Engineer: The target is a KTSC domain-containing protein: MKRVAVKSTSLRALGYDLDAKALEVEFHNGSQYRYEQVPAEVVQALLEADSLGRYFNQVFKAQQYPYRRID

The starting nanobody, numbered sequentially along its chain, is: EVQLLESGGGEVQPGGSLRLSCAASGFTISNYWLSWYRQAPGKQREWVSVIDDKGNTAYAESVKGRFTISRDNAKNTLYLQMSSLRAEDTAVYYCTSLNMDDSRREPLESYWGQGTLVTVKP

Structure prediction before any mutation:
């Protein structure tokens, strides 16, 4: 999965597989997570947020998508 | 200089069809995710559709089955085929681009066009 660097104090990069509806996030501490069943609309909102890191921690995580560590 | 230029908007009757185009210049769309958004008067901008660099698509529930997003990388152009148009589809439509390359040398940026107006008459 391709990943793009993001401007955030917590996240280093993220990637999304539109067909699989899978979101991968990489944190600055090196940990990596894969979230499943993530709708494209949610990822679009995350990518366009004024603060991607705040949106991820306050709004995205609240949706409780299934996830696993992948590093 | 990066530009996205929408065209193809206009007035249509309910049930009608329109095809919107978005011509990109200053960059090659091949590695970009391309999206359509719309904003009706007095409402917040809403996401309509996205097409990724591999051709996979997704749609907002309100337009599924009626709208088709497509891309022509050779013409550096994004399209939105709209059919079965309704009054609630009346809005200014914007195309956007987002670089989803895994190259960490390129910052995450979105580019936006100026918009094209679609009016569905009663």
């Amino acid at each position: 999965m391709k990943r793009v660097a993001v401007k955030s104090t917590s996240l280093r990069a993220l990637g999304y597989d539109l067909d699989a509806k899978a979101l991968e996030v990489e944190f600055h501490n090196g940990s990596q997570y894969r979230y499943e069943q993530v709708p494209a609309e949610v990822v679009q909102a995350l990518l366009e947020a004024d603060s991607l890191g705040r949106y991820f921690n306050q709004v995205f995580k609240a949706q409780q998508y299934p996830y696993r560590r992948i590093d | 200089e990066v530009q996205l230029l929408e065209s193809g908007g206009g007035e249509v009757q309910p049930g009608g069809s329109l095809r919107l185009s978005c011509a990109a210049s200053g960059f090659t769309i091949s590695n970009y995710w391309l999206s359509w958004y719309r904003q009706a008067p007095g409402k917040q901008r809403e996401w309509v559709s996205v097409i990724d660099d591999k051709g996979n698509t997704a749609y907002a529930e309100s337009v599924k089955g009626r709208f088709t997003i497509s891309r022509d990388n050779a013409k550096n152009t994004l399209y939105l085929q709209m059919s079965s148009l309704r009054a609630e589809d009346t809005a200014v439509y914007y195309c956007t681009s987002l670089n989803m390359d895994d190259s960490r040398r390129e910052p995450l940026e979105s580019y936006w066009g100026q918009g094209t107006l679609v009016t569905v008459k009663p």

Analyst: Every structure and outcome here is a computed prediction, with nothing measured in a laboratory.

Engineer: The first candidate has L98I and R105S in the binder's CDR3 loop. Leu98 grazes target Leu47, and Arg105 has no steady partner. Could these substitutions cost the binder some grip?

Analyst: No, the predicted grip stays about the same. Ile98 still grazes that leucine and Ser105 finds no partner. The starting design remains the parent, the one we build on.

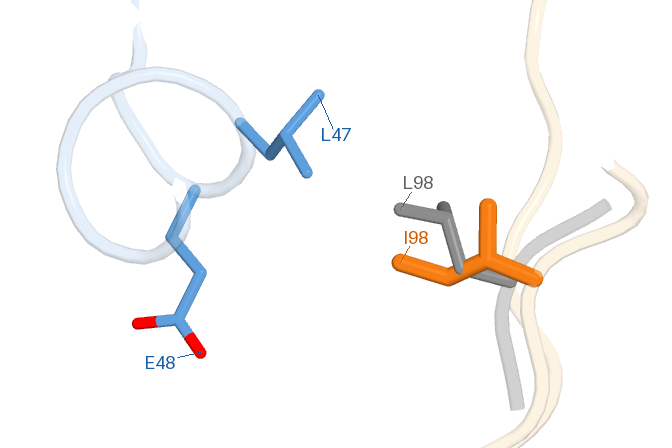
L98I is shown by target Leu47 and Glu48, with the old side chain gray, the new one orange and target residues blue. Only one of the repeated predictions is pictured each time, with dashes for its possible hydrogen bonds; the discussion ignores those that don't recur across predictions.

Engineer: Binder Asp53 forms a salt bridge with target Lys2, and Met100 rests on target Val4. Does binding get worse or better with D53W and M100W?

Analyst: Far better, the predictions say, and this becomes the parent. Trp53 lies against target Lys2. Trp100 makes backbone hydrogen bonds with that lysine and contacts target Lys2, Val4, Gly15, Tyr16 and Leu47. Binder Trp33 also gains a hydrogen bond to target Gln44. The broad ring at 100 probably covers nonpolar surface that methionine leaves open, though either substitution could contribute.

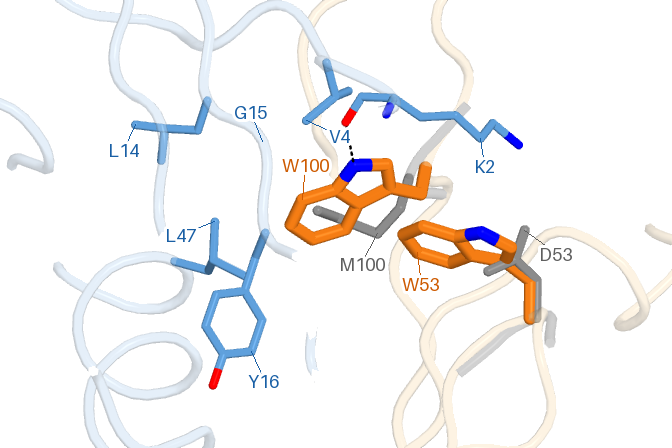
M100W and D53W are shown with target Lys2, Val4, Tyr16 and Leu47.

Engineer: Binder Asn56 touches target Leu18 and Asp19. Binder Arg104 contacts target Ala5 and pairs with target Glu26, near the like charge of target Arg3. Will the target be bound less tightly after N56S and R104G?

Analyst: Yes, less tightly, as modelled. Ser56 keeps the leucine contact and hydrogen-bonds to the aspartate, but Gly104 has no steady contact, and binder Ser110 loses its hydrogen bond to target Glu48. Losing the arginine's salt bridge is a plausible cause.

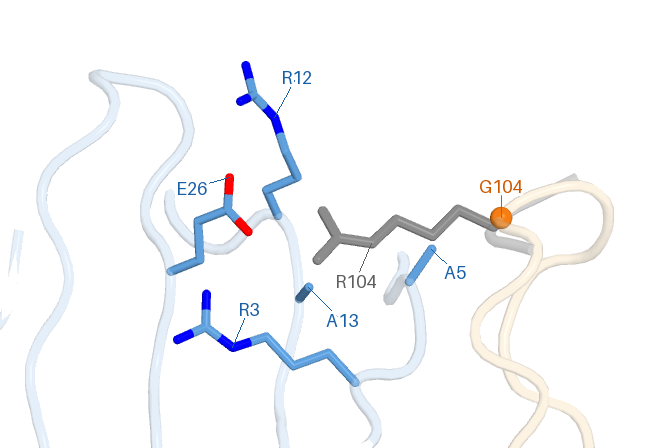
R104G is shown with target Arg3, Ala5 and Glu26.

Engineer: Binder Asp52 leans on target Leu18, while Asp101 skims target Arg3 and Val4. How does D52V with D101A stack up against the parent?

Analyst: Far behind it on predicted binding, with no reliable placement on the target. The aspartates may support their loops' shapes, but their modest contacts don't explain the drop.

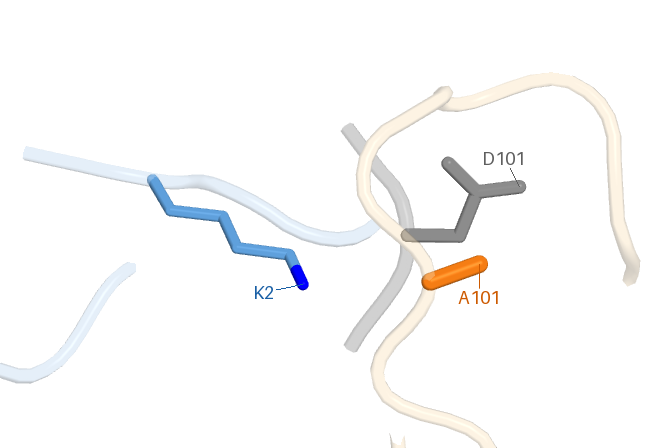
D101A is shown with target Lys2.

Engineer: Binder Val50 brushes target Leu18, Ala40 and Gln44, and Leu98 now rests on target Leu47. Describe the predicted effect of V50K with L98H.

Analyst: Decline. It is a large one, leaving the binding arrangement uncertain. Charged or polar groups may be poorly suited beside these target leucines.

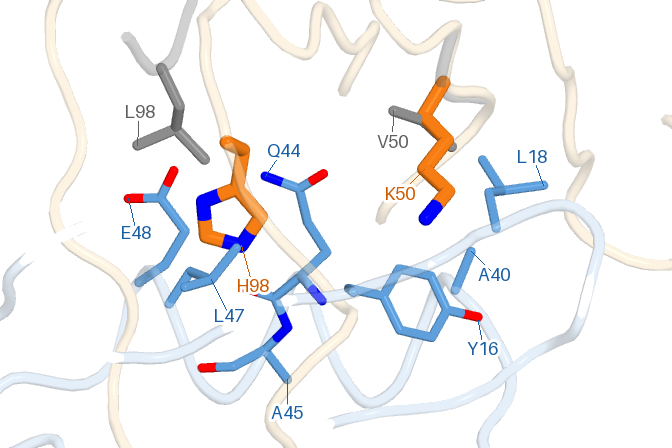
V50K and L98H are overlaid on the parent's pose near target Leu18, Gln44 and Leu47.

Engineer: Binder Ala58 just reaches target Leu18 and Ala40, and Leu98 contacts target Leu47. Does a candidate with A58D and L98I bind more tightly than the parent?

Analyst: No, predicted binding is essentially unchanged, so the parent stays. Asp58 forms a salt bridge with target Lys21, and Ile98 keeps the leucine contact. Binder Trp47 gains target Ala40, while binder Trp33 loses target Leu18. These changes may cancel out.

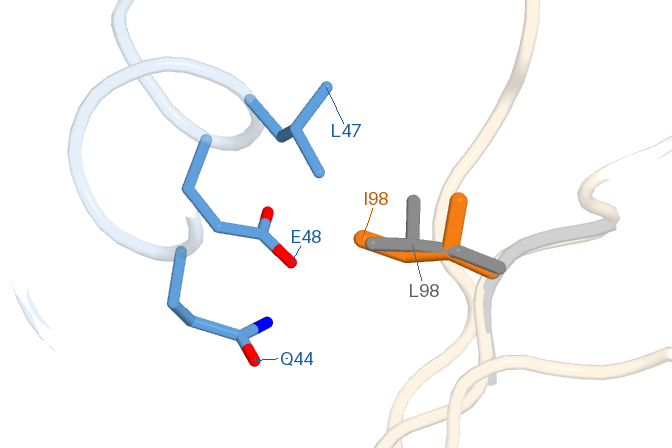
L98I is shown with target Gln44, Leu47 and Glu48.

Engineer: A58M changes that same lightly engaged alanine, and W100E replaces the ring spanning target Val4, Tyr16 and Leu47. Could they loosen the grip?

Analyst: Yes, the predicted grip loosens greatly, and no dependable complex emerges. Glutamate probably fails to cover the nonpolar patch and brings a charge that is costly to bury.

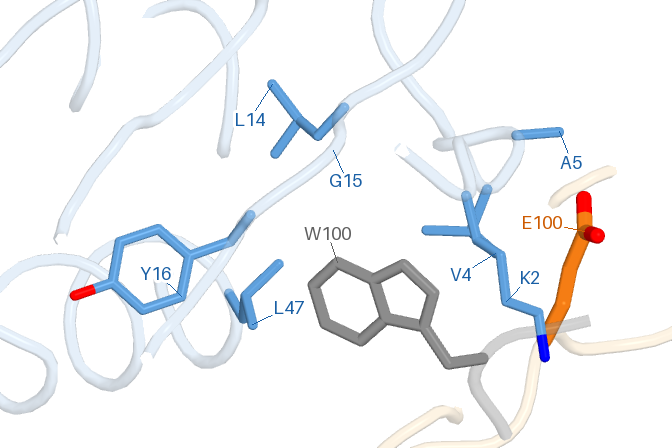
W100E is overlaid on the parent's pose near target Val4, Tyr16 and Leu47.

Engineer: Binder Val50 and Asp52 both border target Leu18. Is binding worse or better with V50H and D52I?

Analyst: Far worse, by prediction, and the new contacts are uncertain. Histidine may crowd the site, or isoleucine may fail to replace a structural role of the aspartate.

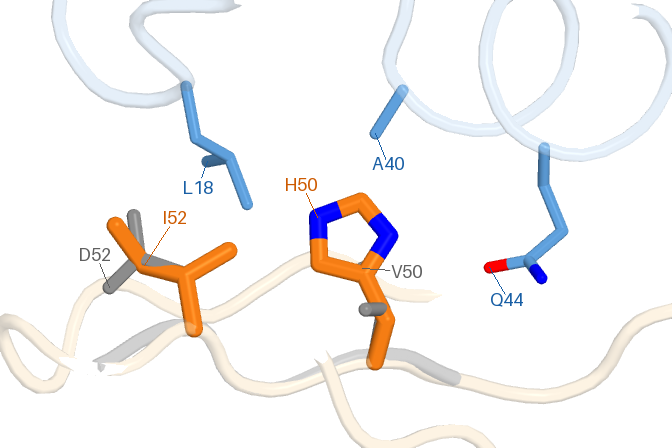
V50H and D52I are overlaid on the parent's pose near target Leu18, Ala40 and Gln44.

Engineer: At those same positions beside target Leu18, will V50S and D52W leave the target less tightly bound?

Analyst: Yes, much less tightly in the prediction, with no trustworthy placement. Serine is small, so crowding at 50 cannot be the shared explanation. Valine's nonpolar shape, the aspartate or both may matter.

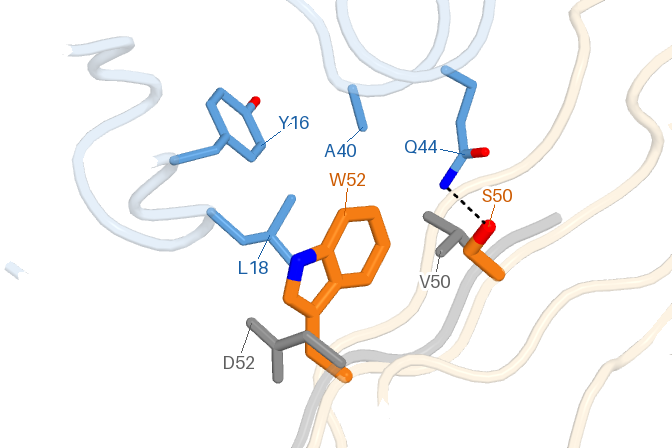
D52W and V50S are shown with target Tyr16, Leu18, Ala40 and Gln44.

Engineer: Binder Asp102 touches target Lys2, and Ser110 hydrogen-bonds to target Glu48. How does D102P with S110D compare with the parent?

Analyst: Far behind it in modelled binding, without a clear docking position. Asp110 could repel the target's glutamate, and proline could distort the loop.

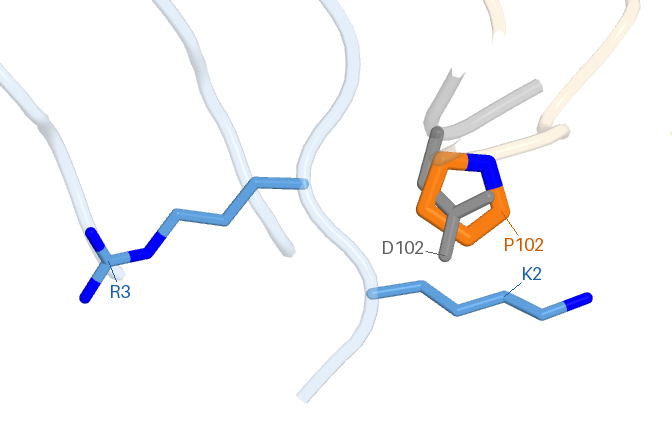
D102P is shown with target Lys2 and Arg3.

Engineer: Binder Thr96 grazes target Gln44, and Arg104 pairs with target Glu26. What is expected of T96K with R104F?

Analyst: Decline, and a steep one. Lys96 gains a salt bridge to target Glu48, but Phe104 has no steady contact. The hydrogen bonds from binder Trp33 and Ser110 disappear, although binder Tyr37 gains one to that glutamate. The new interactions apparently cannot repay the losses.

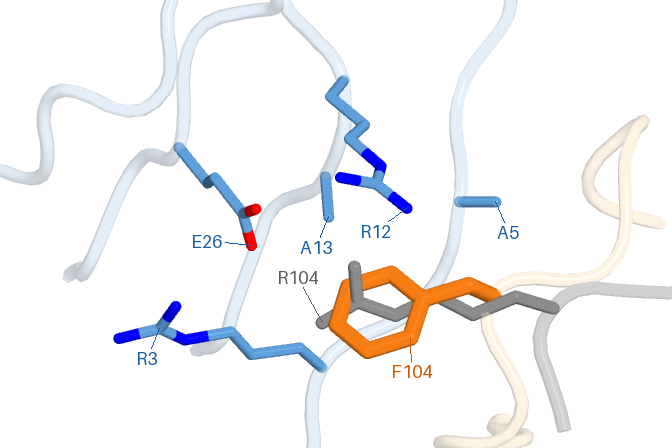
R104F is shown with target Arg3, Ala5 and Glu26.

Engineer: Binder Pro107 sits against target Val6 and Lys7, and Val50 skims target Leu18. Do V50N and P107W give tighter binding than the parent?

Analyst: No, computed binding is far weaker, with no reliable arrangement. Every replacement of Val50 so far accompanies a large drop, so Trp107 need not be responsible.

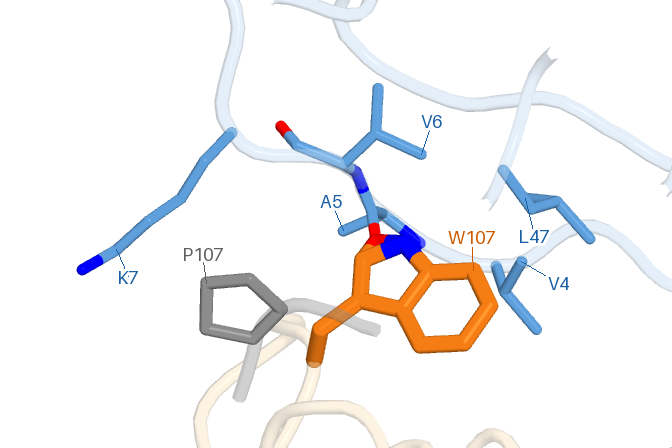
P107W is shown with target Ala5, Val6 and Lys7.

Engineer: V50W changes that valine again, and W100D replaces the ring over target Val4 and Leu47. Could this cost some grip?

Analyst: Yes, the modelled grip loosens sharply, and the binder's position is unresolved. Aspartate, like glutamate, probably suits the nonpolar patch poorly, though losing Val50 confounds the comparison.

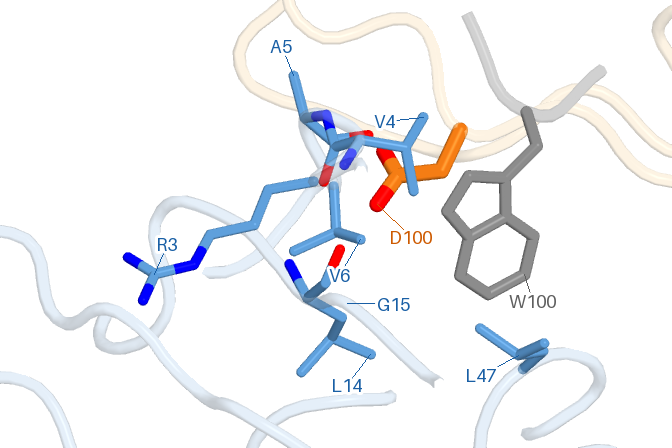
W100D is overlaid on the parent's pose near target Val4, Gly15 and Leu47.

Engineer: Binder Asn56 contacts target Leu18 and Asp19, and Arg104 reaches target Glu26. Does binding get worse or better with N56H and R104K?

Analyst: Worse, by prediction. His56 keeps both contacts, but Lys104 holds nothing steadily, and binder Asp102 loses target Lys2. Positive charge alone seems insufficient at 104, where arginine's reach and forked tip may matter.

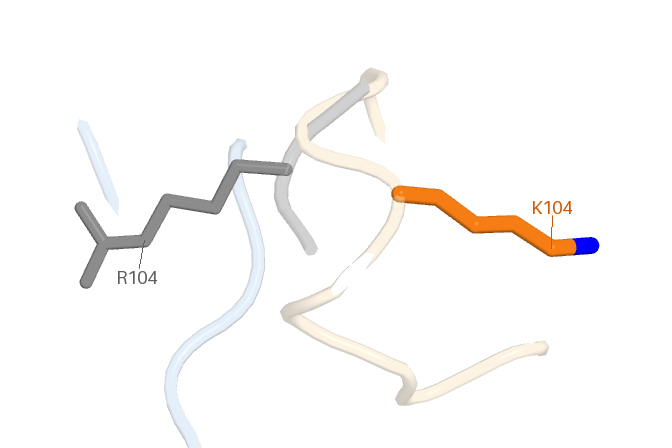
R104K is shown with the parent overlaid on the new pose and no target residue near enough to draw.

Engineer: W100H alters the ring on target Val4 and Leu47, and S110A removes the hydroxyl at a position bonded to target Glu48. Will the target be held less tightly?

Analyst: Yes, far less tightly as computed, with no convincing placement. Histidine's smaller, more polar ring may cover too little, and losing the hydroxyl could add to the cost.

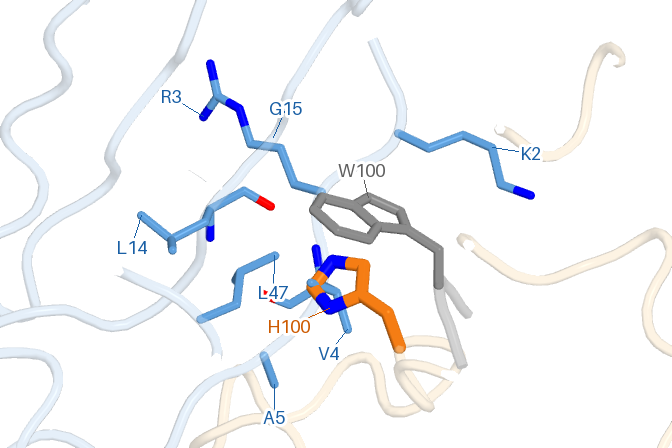
W100H is overlaid on the parent's pose near target Lys2, Val4 and Leu47.

Engineer: Binder Lys54 brushes target Asp17, and Leu98 rests on target Leu47. How does K54G with L98F stack up against the parent?

Analyst: Behind it on predicted binding. Gly54 has no steady partner, while Phe98 touches target Leu47 and Glu48. Despite some gains nearby, binder Trp100 loses target Tyr16 and binder Ser110 loses its hydrogen bond. The bulkier ring may displace its neighbors, or glycine may loosen CDR2.

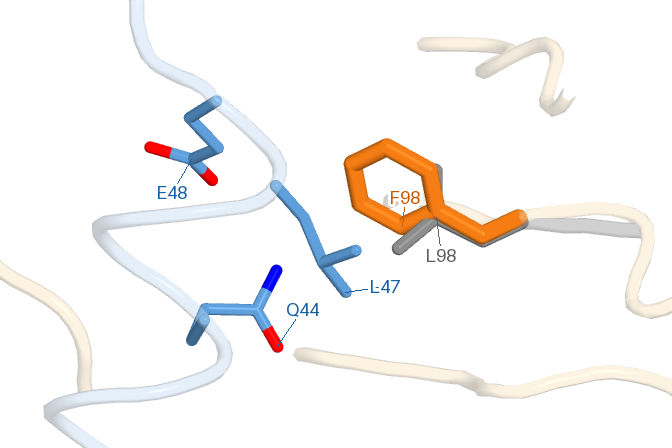
L98F is shown with target Gln44, Leu47 and Glu48.

Engineer: Binder Glu106 grazes target Ala5, and Pro107 contacts target Val6 and Lys7. Give the predicted effect of E106V with P107Y.

Analyst: Improvement. This becomes the parent. Val106 still only grazes the alanine, while Tyr107 spans target Ala5, Val6 and Lys7, and binder Leu108 gains target Val6. Wider coverage plausibly helps, though removing the glutamate's charge may also count.

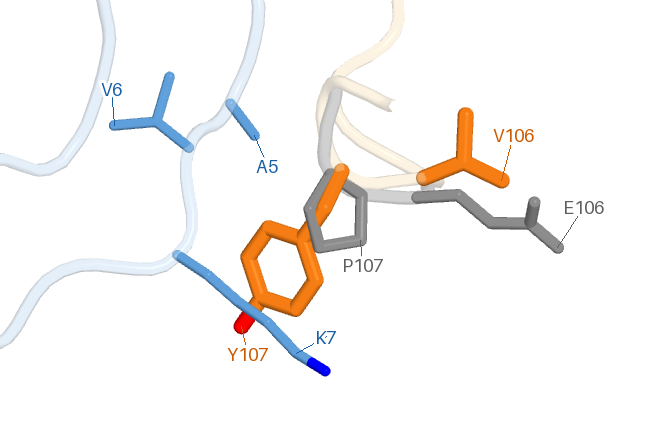
P107Y and E106V are shown with target Ala5, Val6 and Lys7.

Engineer: Binder Asn56 still touches target Leu18 and Asp19, and Leu98 touches target Leu47. Do N56S and L98I give tighter binding than this parent?

Analyst: Yes, predicted binding is tighter, and both carry forward. Ser56 hydrogen-bonds to target Asp19, and both leucine contacts persist. Binder Lys54 gains a salt bridge to that aspartate, and binder Trp112 a hydrogen bond to target Glu48. L98I appeared in two neutral pairs, hinting that serine helps and R104G masked it earlier, but neither substitution is tested alone.

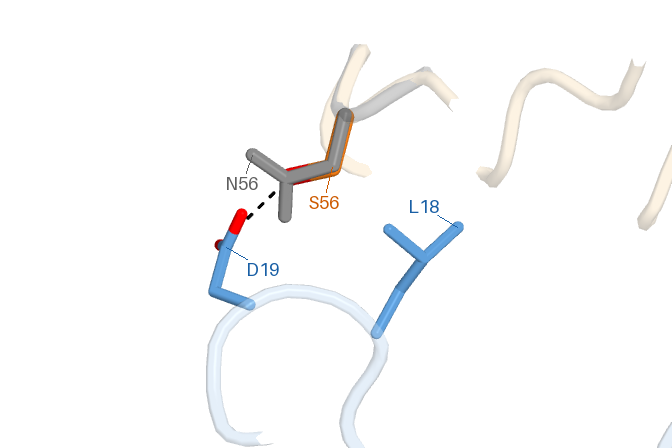
N56S is shown with target Leu18 and Asp19.

Engineer: Binder Arg104 pairs with target Glu26. Binder Leu108 contacts target Val4, Val6 and Leu47, and its backbone hydrogen-bonds to that of target Ala5. Could R104M and L108G cost some grip?

Analyst: Yes, the predicted grip loosens. Met104 touches target Arg3, Val4, Ala5 and Ala13 but cannot form the salt bridge, and Gly108 keeps only the backbone bond. Binder Trp112 also loses its hydrogen bond. These losses probably outweigh a new salt bridge between binder Glu109 and target Lys7.

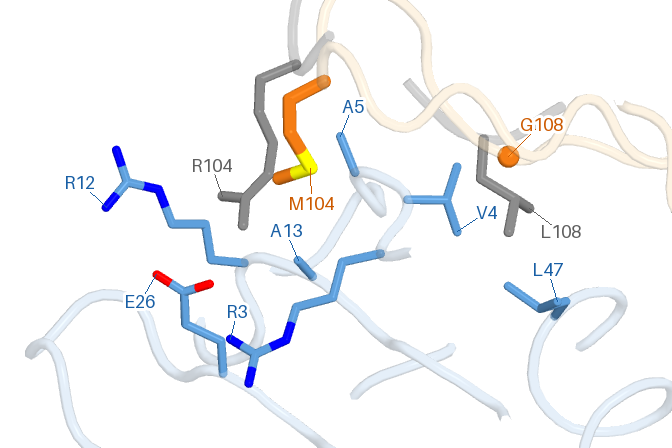
R104M and L108G are shown with target Val4, Ala5, Glu26 and Leu47.

Engineer: Which design comes out best overall?

Analyst: The one with D53W, N56S, L98I, M100W, E106V and P107Y, predicted to bind far better than the start, with a confidently modelled interface: EVQLLESGGGEVQPGGSLRLSCAASGFTISNYWLSWYRQAPGKQREWVSVIDWKGSTAYAESVKGRFTISRDNAKNTLYLQMSSLRAEDTAVYYCTSINWDDSRRVYLESYWGQGTLVTVKP

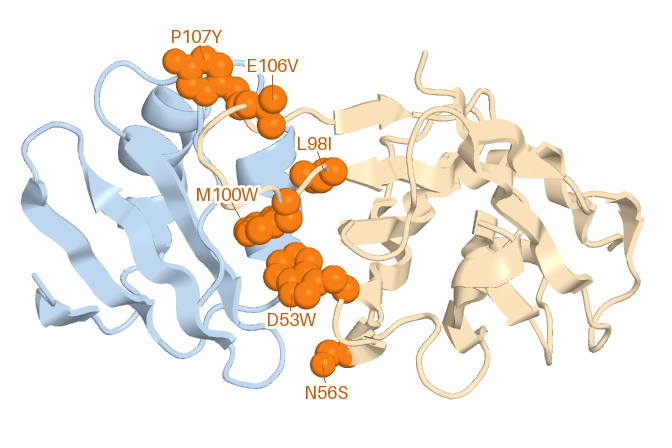
The final complex shows the target in pale blue, the binder in pale orange and side chains changed from the start as orange spheres.

Engineer: What does this target want from a binder?

Analyst: The predictions favor broad nonpolar coverage: tryptophan at binder position 100 over target Val4, Tyr16 and Leu47, tryptophan at 53 against target Lys2, and binder Tyr107 and Leu108 around target Val6. Leucine or isoleucine suits position 98.

Around that core, they favor well-placed polar partners: binder Arg104 for target Glu26, binder Lys54 and Ser56 for target Asp19, binder Trp33 and Ser35 for target Gln44, and binder Ser110 and Trp112 for target Glu48.

In the binder, they argue against acidic residues or histidine at 100, rings at 98, glycine at 108, and replacing Val50, Asp52, Arg104 or Ser110. Because the substitutions come in pairs, each single-position preference remains an inference.